Mutating a nanobody against a Fusarium exonuclease domain

The target is a 3'-5' exonuclease domain-containing protein from Fusarium.

Target sequence: MISSLTVLKDFIDSIPADATLYLDLEGKSLGRNGTLTIVTILVHPIKVTRLIDVQTLGSAAFTTPGTNGKTIKAILEDPQISKCL

Starting nanobody, numbered sequentially along the chain: QVQLVESGGGLVQAGGSLRLSCAASGSTSSIFLAGWYRQAPGKERELVAAIIISTGIAYYADSVKGRFTISRDNAKNTVYLQMNSLKPEDTAVYYCAALSDYTAYLYWGQGTQVTVSS

A model of the two together, with the target as the first chain:
Amino acid sequence: MISSLTVLKDFIDSIPADATLYLDLEGKSLGRNGTLTIVTILVHPIKVTRLIDVQTLGSAAFTTPGTNGKTIKAILEDPQISKCL
Amino acid sequence: QVQLVESGGGLVQAGGSLRLSCAASGSTSSIFLAGWYRQAPGKERELVAAIIISTGIAYYADSVKGRFTISRDNAKNTVYLQMNSLKPEDTAVYYCAALSDYTAYLYWGQGTQVTVSS
């Protein structure tokens, strides 16, 4: 599980440019005030699965850049990177 | 704070279609990803469709690919799920969800029932 920004940056840097990402979101929620706790990313074809601890990292999980300036938010928004659920 | 209200659920025959709507209100400017989960009795909630709000790019679970289409209307702060070729196994409560990049909260609606009869 990724619970530090250093490990998060290393993960972002490890994603190949031609990867397909399989995504899942998990949360502790009932009704309108739920909280996101985990984002699960499987990186294909290298078959690496990482769990991002959003409960610990908060919004920094999405906004922290890797070495090349990419963030998880930017990766999710990038149409050149294939995603599946 | 974001409030999500689903509508459009109901009873439909297998092979039929339904369109679900999810209207968002409140502090919606930080929502960058929205999606639809479903939960059938005795099963865990599963994410079946998601959409990037800024680009309109959509993603699907394999079980619904080719049958369901997620879309958004940013002027109305509304996300839609068009469900075609419905099967009895699509019967579930469908929940809208929205993710804020500011709070890192995943906001949820209260759900809308979809029942597909054979």
């Amino acid at each position: 599980m990724i619970s530090s920004l250093t490990v998060l940056k290393d993960f972002i840097d490890s994603i190949p440019a031609d990867a397909t990402l399989y995504l899942d979101l998990e949360g502790k929620s009932l009704g309108r005030n739920g909280t996101l706790t985990i984002v699960t990313i499987l990186v294909h074809p290298i078959k690496v699965t990482r769990l991002i601890d959003v409960q610990t990292l908060g919004s920094a999980a999405f906004t922290t850049p890797g070495t090349n300036g990419k963030t998880i938010k930017a990766i999710l928004e990038d149409p050149q990177i294939s995603k599946c659920l | 704070q974001v409030q999500l209200v689903e509508s459009g659920g109901g009873l439909v025959q297998a092979g039929g279609s339904l369109r679900l709507s999810c209207a968002a209100s409140g502090s919606t400017s930080s929502i960058f990803l929205a999606g639809w989960y479903r939960q059938a009795p005795g099963k865990e909630r599963e994410l079946v469709a998601a959409i990037i709000i800024s680009t309109g790019i959509a993603y699907y679970a394999d079980s619904v690919k080719g049958r369901f289409t997620i879309s958004r209307d940013n002027a109305k702060n509304t996300v839609y799920l068009q469900m075609n070729s419905l099967k009895p196994e699509d019967t579930a409560v469908y929940y809208c969800a929205a993710l804020s990049d500011y709070t890192a909260y995943l906001y949820w609606g209260q759900g809308t029932q979809v029942t597909v009869s054979s």

Every structure and outcome here comes from a computer prediction, and none from a laboratory measurement.

1. We begin with A50V in the nanobody's CDR2, where Ala50 rests against the target's Leu85. The mutation is predicted to be helpful. Valine keeps the same partner, and its extra methyl groups probably fill the space beside that leucine better. This design becomes the reference, our name for the best so far, on which each new step is built and against which it is judged.

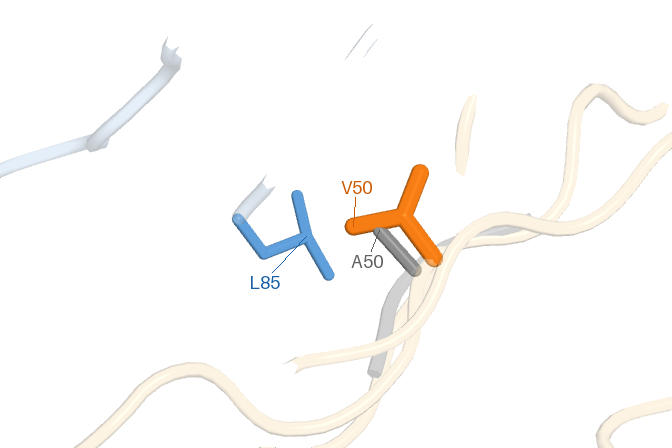
A50V beside Leu85, with the old side chain in gray, the new one in orange and the target's residue in blue. Throughout, dashed lines are the polar contacts of just the one model drawn; the text counts only contacts that most of the models share.

2. Now take Y102T in CDR3, where the tyrosine only grazes the target's Ser59. The change is predicted to be harmless. Threonine is just as distant a neighbour, although the nanobody's Ala104 and Leu106 gain backbone hydrogen bonds to the target's Thr37 and Thr35, respectively. The ring seems dispensable, but with no advantage the reference stays.

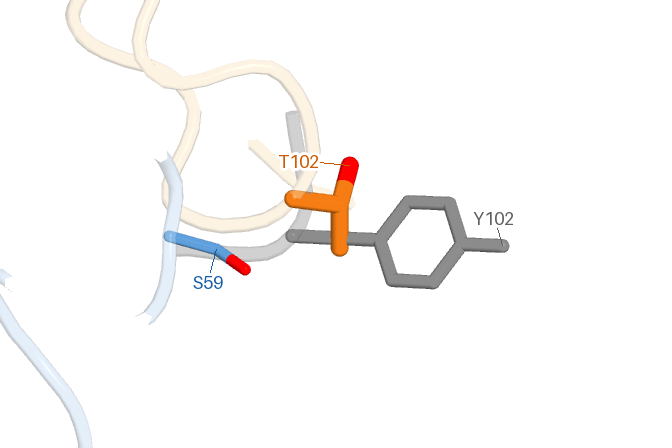
Y102T and the target's Ser59.

3. Y105L+Y107Q replaces two CDR3 tyrosines, which lightly brush the target's Leu36 and Asn33, respectively. The modelled interaction holds about level. Leu105 settles against the target's Thr35, Gln107 skims Asn33 and Gly34, and the nanobody's Trp108 reaches the target's Gly27. These contacts apparently add little, and we keep neither mutation.

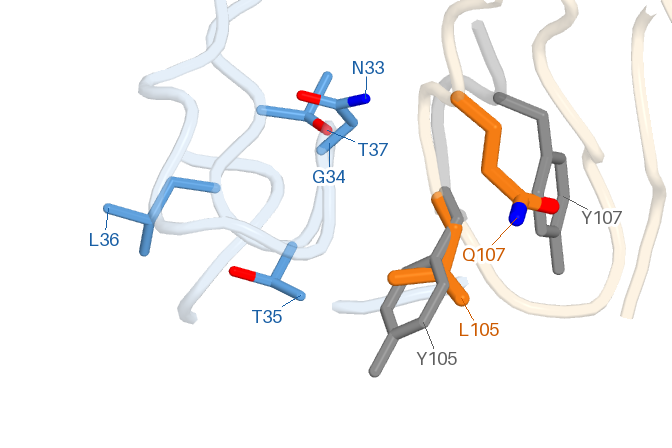
Y105L+Y107Q near the target's Asn33, Gly34, Thr35, Leu36 and Thr37.

4. In L99R+S100R, we change a CDR3 leucine that lies against the target's Leu36 and Phe62, and a serine that just reaches Phe62. This is predicted to diminish binding severely. The nanobody can no longer be placed reliably, so there are no new contacts to read. Two long, charged side chains probably suit this hydrophobic patch poorly, though we cannot divide the blame. The reference stands.

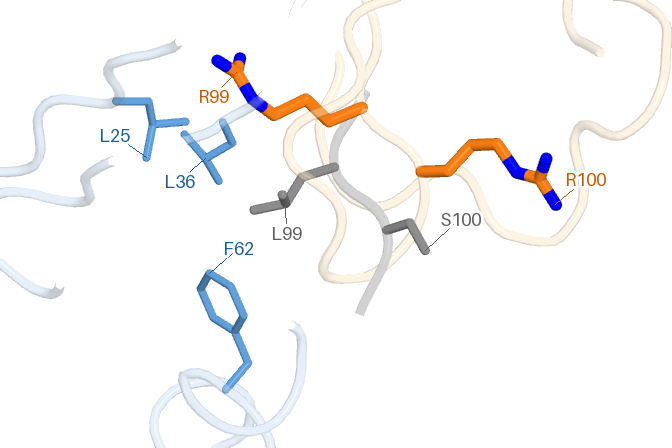
L99R+S100R with the target's Leu25, Leu36 and Phe62.

5. Next is Y102T+A104G. Tyr102 has its faint contact with the target's Ser59, while Ala104 sits against Gly58 and Ser59. Predicted binding is essentially unchanged. Thr102 still grazes Ser59, and Gly104 only skims the target's Thr37, Val54, Gly58, Ser59 and Phe62. The alanine's methyl group seems to matter little in this setting, and the pair is set aside.

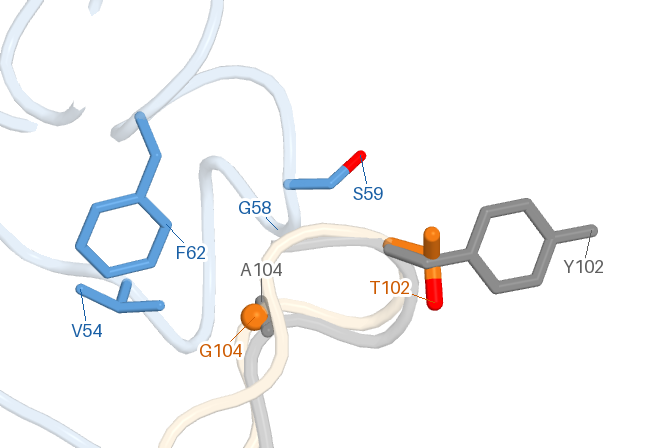
Y102T+A104G near the target's Val54, Gly58, Ser59 and Phe62.

6. F32L+T55I involves CDR1 and CDR2. Phe32 presses against the target's Phe62, Lys73 and Leu76, and Thr55 lies at the fringe of Glu77. The modelled interaction gets stronger. Leu32 and Ile55 both lean on the target's Glu77, which also gains a hydrogen bond from the nanobody's Ser54, while the nanobody's Asp101 meets the target's Phe62. The aliphatic pair may fit better around the glutamate's carbon stem, but neither mutation can be credited alone. Both enter the reference.

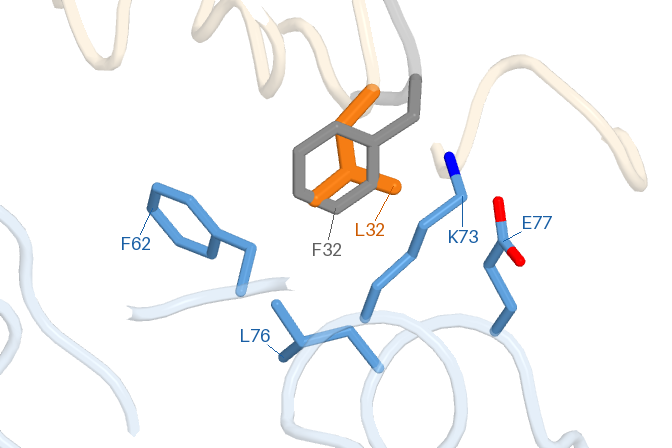
F32L among the target's Phe62, Lys73, Leu76 and Glu77.

7. Consider L33I+I55G. Leu33 in CDR1 makes glancing contact with the target's Leu25 and Leu76, and Ile55 rests on Glu77. The pair is predicted to be very harmful, and is dropped. Ile33 only brushes Leu76, and Gly55 has no lasting partner. The nanobody's Leu32 picks up the target's Lys73, but its Asp101 leaves Phe62. Removing the side chain at 55 is the likelier cause, since glycine both gives up packing and loosens a loop.

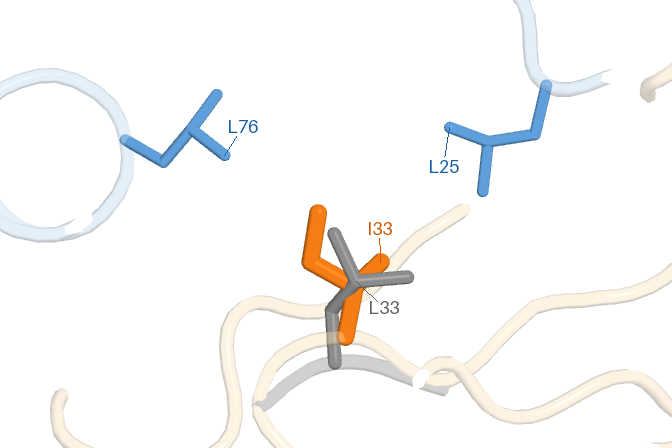
L33I with the target's Leu25 and Leu76.

8. With L99Q+D101E we return to CDR3. Leu99 touches the target's Leu36 and Phe62; Asp101 touches Phe62 and forms a salt bridge with Lys73. Here the modelled interaction gets weaker. Gln99 keeps Phe62 and hydrogen-bonds to Thr37 but loses Leu36, while Glu101 keeps the salt bridge and leaves Phe62. The nanobody's Ala104 also comes away from the target's Gly58. A polar amide may be a poor substitute for leucine here, even with a hydrogen bond. We retain the reference.

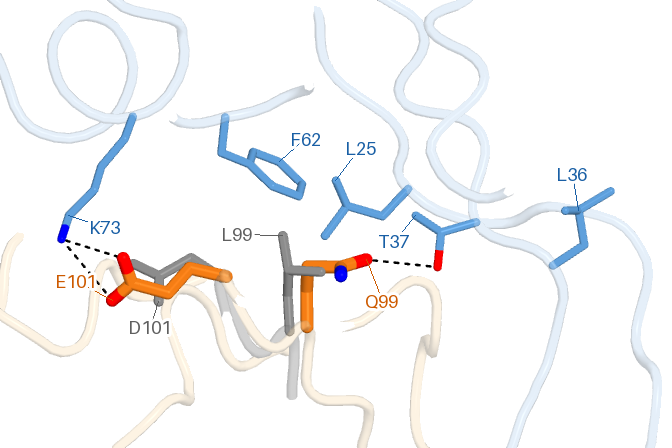
L99Q+D101E with the target's Leu25, Leu36, Thr37, Phe62 and Lys73.

9. V50F+L106Y puts aromatic rings in place of Val50, which meets the target's Leu85, and Leu106, which meets Leu25 and Leu36. The combination is predicted to diminish binding. Phe50 reaches Leu23 as well as Leu85; Tyr106 keeps Leu25, loses Leu36 and makes a backbone-to-backbone hydrogen bond with Thr35. The contacts do not clearly explain the decline, though either ring may be too bulky. Neither is kept.

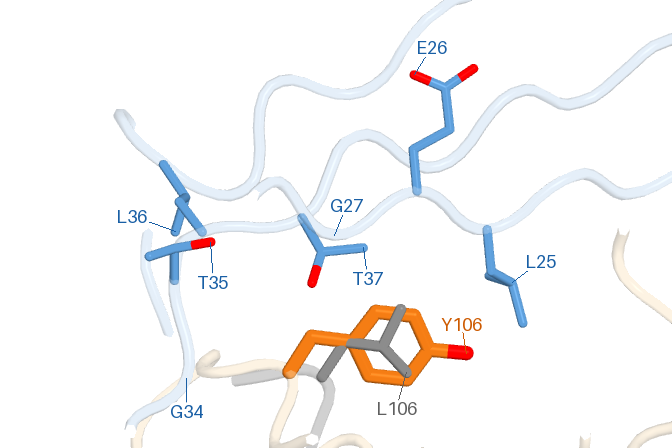
L106Y beside the target's Leu25 to Gly27 and Gly34 to Thr37.

10. V50A+A104G trims two nanobody side chains, the valine against the target's Leu85 and the alanine against Gly58. This is predicted to be harmful. Ala50 still reaches Leu85, while Gly104 has only fleeting contacts around Val54, Ser59 and Phe62. Since valine beat alanine in step 1 and Gly104 was tolerated in step 5, the loss probably comes mainly from position 50. The reference is unchanged.

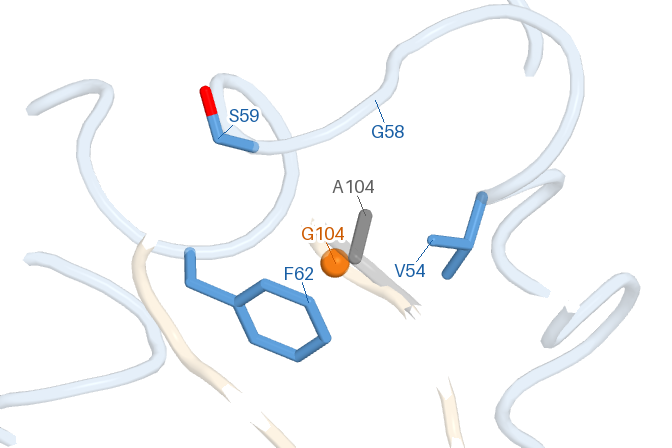
A104G with the target's Val54, Gly58, Ser59 and Phe62.

11. We turn to D101E+Y105T. Asp101 contacts the target's Phe62 and pairs with Lys73, and Tyr105 now lies against Thr35. Together they are predicted to boost binding. Glu101 keeps Phe62 and the salt bridge, and also lies along Lys73, as does the nanobody's Leu32. Thr105 merely grazes the target's Gly34 and Thr37. Glutamate's extra reach may help, which would point to Gln99 as the trouble in step 8, but the threonine could contribute too. This is our new reference.

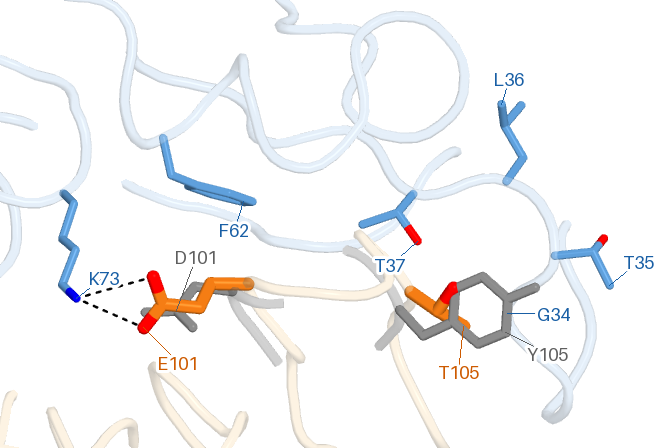
D101E+Y105T with the target's Gly34 to Thr37, Phe62 and Lys73.

12. L33I+Y102T alters two nanobody residues with only slight contacts, Leu33 with the target's Leu25 and Leu76, and Tyr102 with Ser59. The modelled interaction strengthens, and both join the reference. Ile33 now sits firmly against Leu25, while Thr102 remains peripheral. Y102T alone made no difference in step 2, so isoleucine's different branching is the likelier source, although the background has changed since. That also supports suspecting Gly55 in step 7.

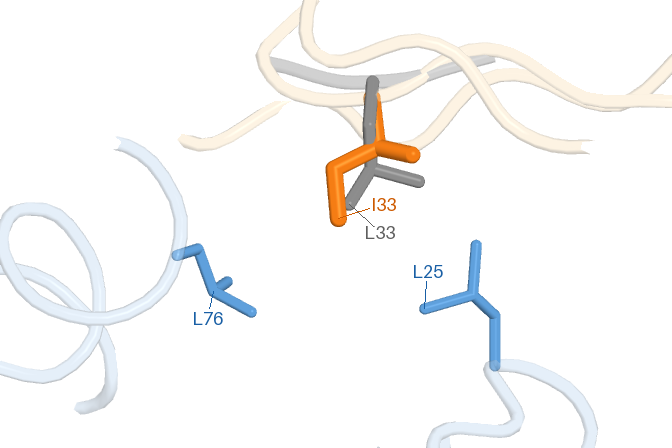
L33I next to the target's Leu25 and Leu76.

13. Y59E+L106D introduces two acids. Tyr59 in CDR2 covers the target's Lys83 and Leu85; Leu106 contacts Leu25, Glu26 and Thr37, with a backbone hydrogen bond to Thr37. Predicted binding falls sharply, and no dependable arrangement of the complex emerges. Both mutations put charge against a target leucine, and Asp106 might also repel Glu26. Either could be responsible, and we discard both.

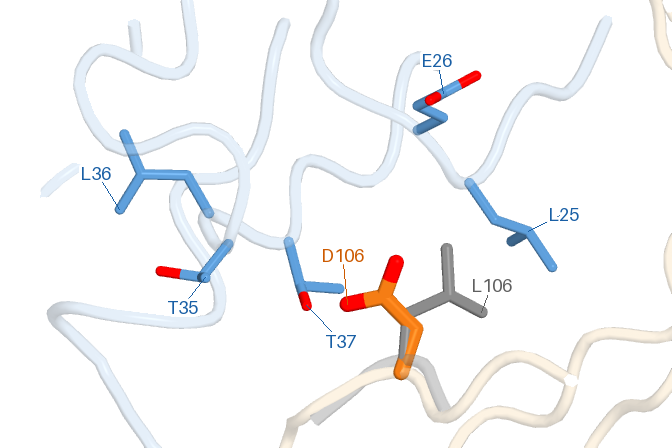
L106D, laid onto the earlier design's pose, with the target's Leu25, Glu26, Thr35, Leu36 and Thr37.

14. A104F is a single mutation, at an alanine tucked against the target's Val54 and Gly58. The modelled interaction gets much weaker. Phe104 adds Ser59 and Phe62 and makes a backbone hydrogen bond to Thr37. However, the nanobody's Glu101 loses its packing against the target's Phe62 and Lys73, and its Leu106 no longer lies against Thr37. The ring appears to displace its neighbours, so a well-connected residue can still cost the loop its fit. Alanine stays.

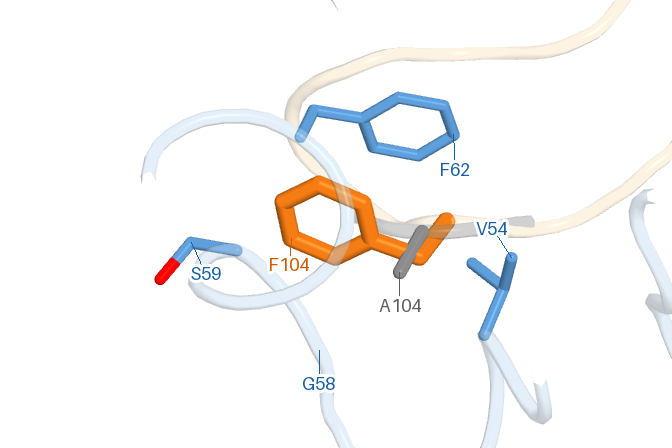
A104F against the target's Val54, Gly58, Ser59 and Phe62.

15. Y59Q+L106A takes away the tyrosine over the target's Lys83 and Leu85, and the leucine against Leu25, Glu26 and Thr37. It is predicted to be strongly harmful. Gln59 shifts to the target's Tyr22 and Leu23, hydrogen-bonding to the Leu23 backbone, and Ala106 scarcely reaches Thr37. The nanobody's Leu47 loses the target's Leu85, which its Lys65 meets instead. The interface seems to slip without these two hydrophobic supports, and the reference remains.

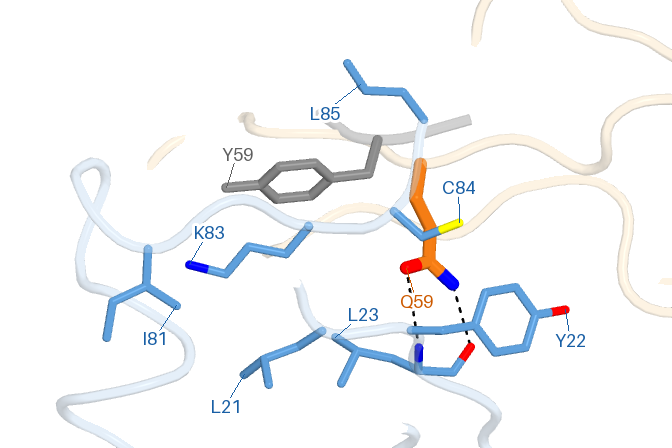
Y59Q with the target's Leu21 to Leu23, Ile81 and Lys83 to Leu85.

16. For L32I+I55F, recall that Leu32 now spans the target's Phe62, Lys73 and Glu77, with Ile55 also on Glu77. The pair is predicted to diminish binding greatly. Ile32 retains only Phe62, while Phe55 stays on Glu77. Branching closer to the backbone may deny residue 32 the reach it needs, although the ring at 55 could also fit badly. We carry neither forward.

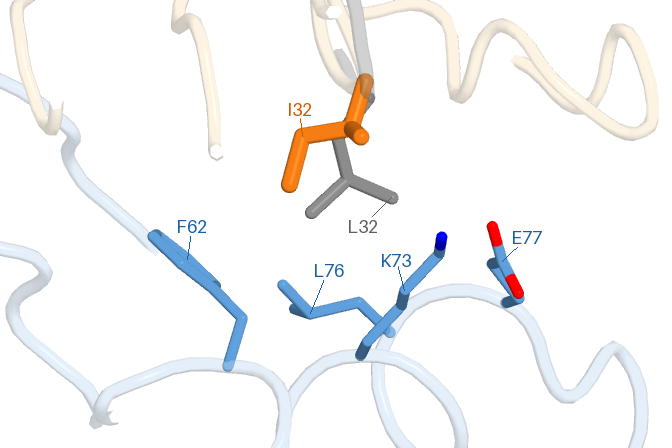
L32I with the target's Phe62, Lys73, Leu76 and Glu77.

17. Y59L changes only the tyrosine lying on the target's Lys83 and Leu85. This mutation is predicted to be harmless. Leucine keeps both partners, and the nanobody's Ile52 gains Lys83. Meanwhile its Leu32 leaves the target's Lys73, and its Tyr37 loses hydrogen bonds to Asp24 and the Glu26 backbone. Hydrophobic cover seems to matter more at 59 than the ring or hydroxyl. Without a gain, the reference keeps tyrosine.

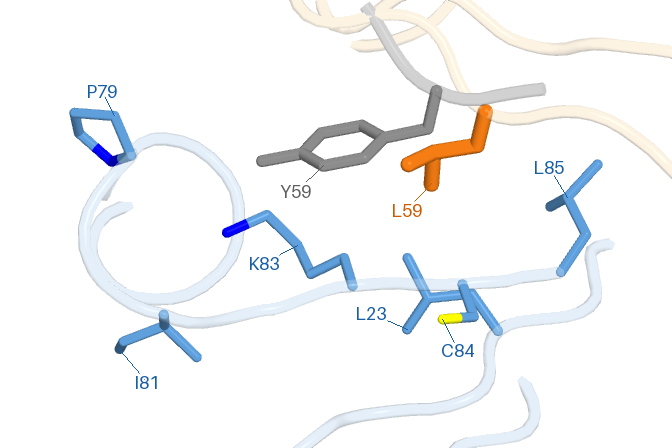
Y59L near the target's Leu23, Pro79, Ile81, Lys83, Cys84 and Leu85.

18. Y59D+L99D places aspartate where Tyr59 meets the target's Lys83 and Leu85, and where Leu99 meets Phe62. The modelled interaction weakens drastically, leaving no trustworthy placement of the nanobody. Burying a short, charged side chain at either hydrophobic site is probably costly, and the nearby Lys83 does not appear to compensate. The pair is rejected.

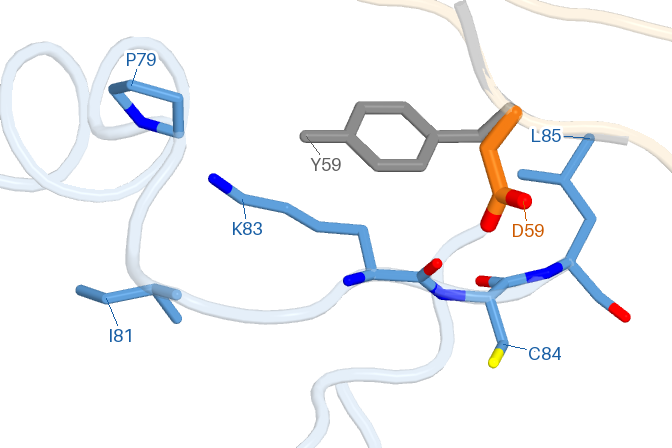
Y59D, laid onto the earlier design's pose, with the target's Pro79, Ile81, Lys83, Cys84 and Leu85.

The best design overall is the reference from step 12, carrying F32L+L33I+A50V+T55I+D101E+Y102T+Y105T. It is predicted to bind far better than the starting nanobody, and its interface is modelled with confidence.

Final sequence: QVQLVESGGGLVQAGGSLRLSCAASGSTSSILIAGWYRQAPGKERELVAVIIISIGIAYYADSVKGRFTISRDNAKNTVYLQMNSLKPEDTAVYYCAALSETTATLYWGQGTQVTVSS

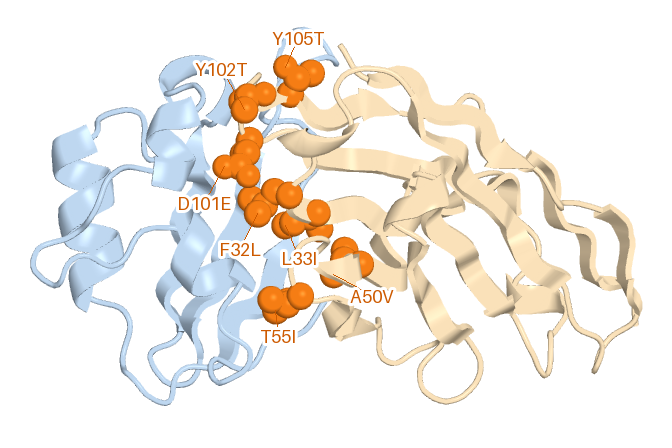
The whole final complex, with the target in pale blue, the nanobody in pale orange and the side chains that differ from the start as orange spheres.

So what does this target want? The predictions favor medium-sized hydrophobic side chains at its exposed nonpolar patches. The target's Leu85 is covered by the nanobody's Leu47, Val50 and Tyr59, with valine preferred over alanine at 50 and leucine acceptable at 59. Its Leu25 takes the nanobody's Ile33 and Leu106, and its Phe62 takes Leu32 and Leu99.

Around these patches, the predictions favor an acid at nanobody position 101, glutamate in the best design, to pair with the target's Lys73. The target's Glu77 is flanked by the nanobody's Leu32, Ile52 and Ile55 and hydrogen-bonded by Ser54. The framework contributes too: Tyr37 hydrogen-bonds to the target's Asp24 and the backbone of Leu25 and Glu26, while Arg45 forms a salt bridge with Glu26 and Trp108 rests against it. Nanobody position 104 should stay small, whereas 102, 105 and 107 appear tolerant.

The clearest thing to avoid is a bulky ring at 104. The predictions also disfavor charged or amide side chains at 59 and 99, aspartate, alanine or tyrosine at 106, glycine or phenylalanine at 55, isoleucine at 32 and phenylalanine at 50. Those were all tried in pairs, so each is a caution whose individual cost remains uncertain.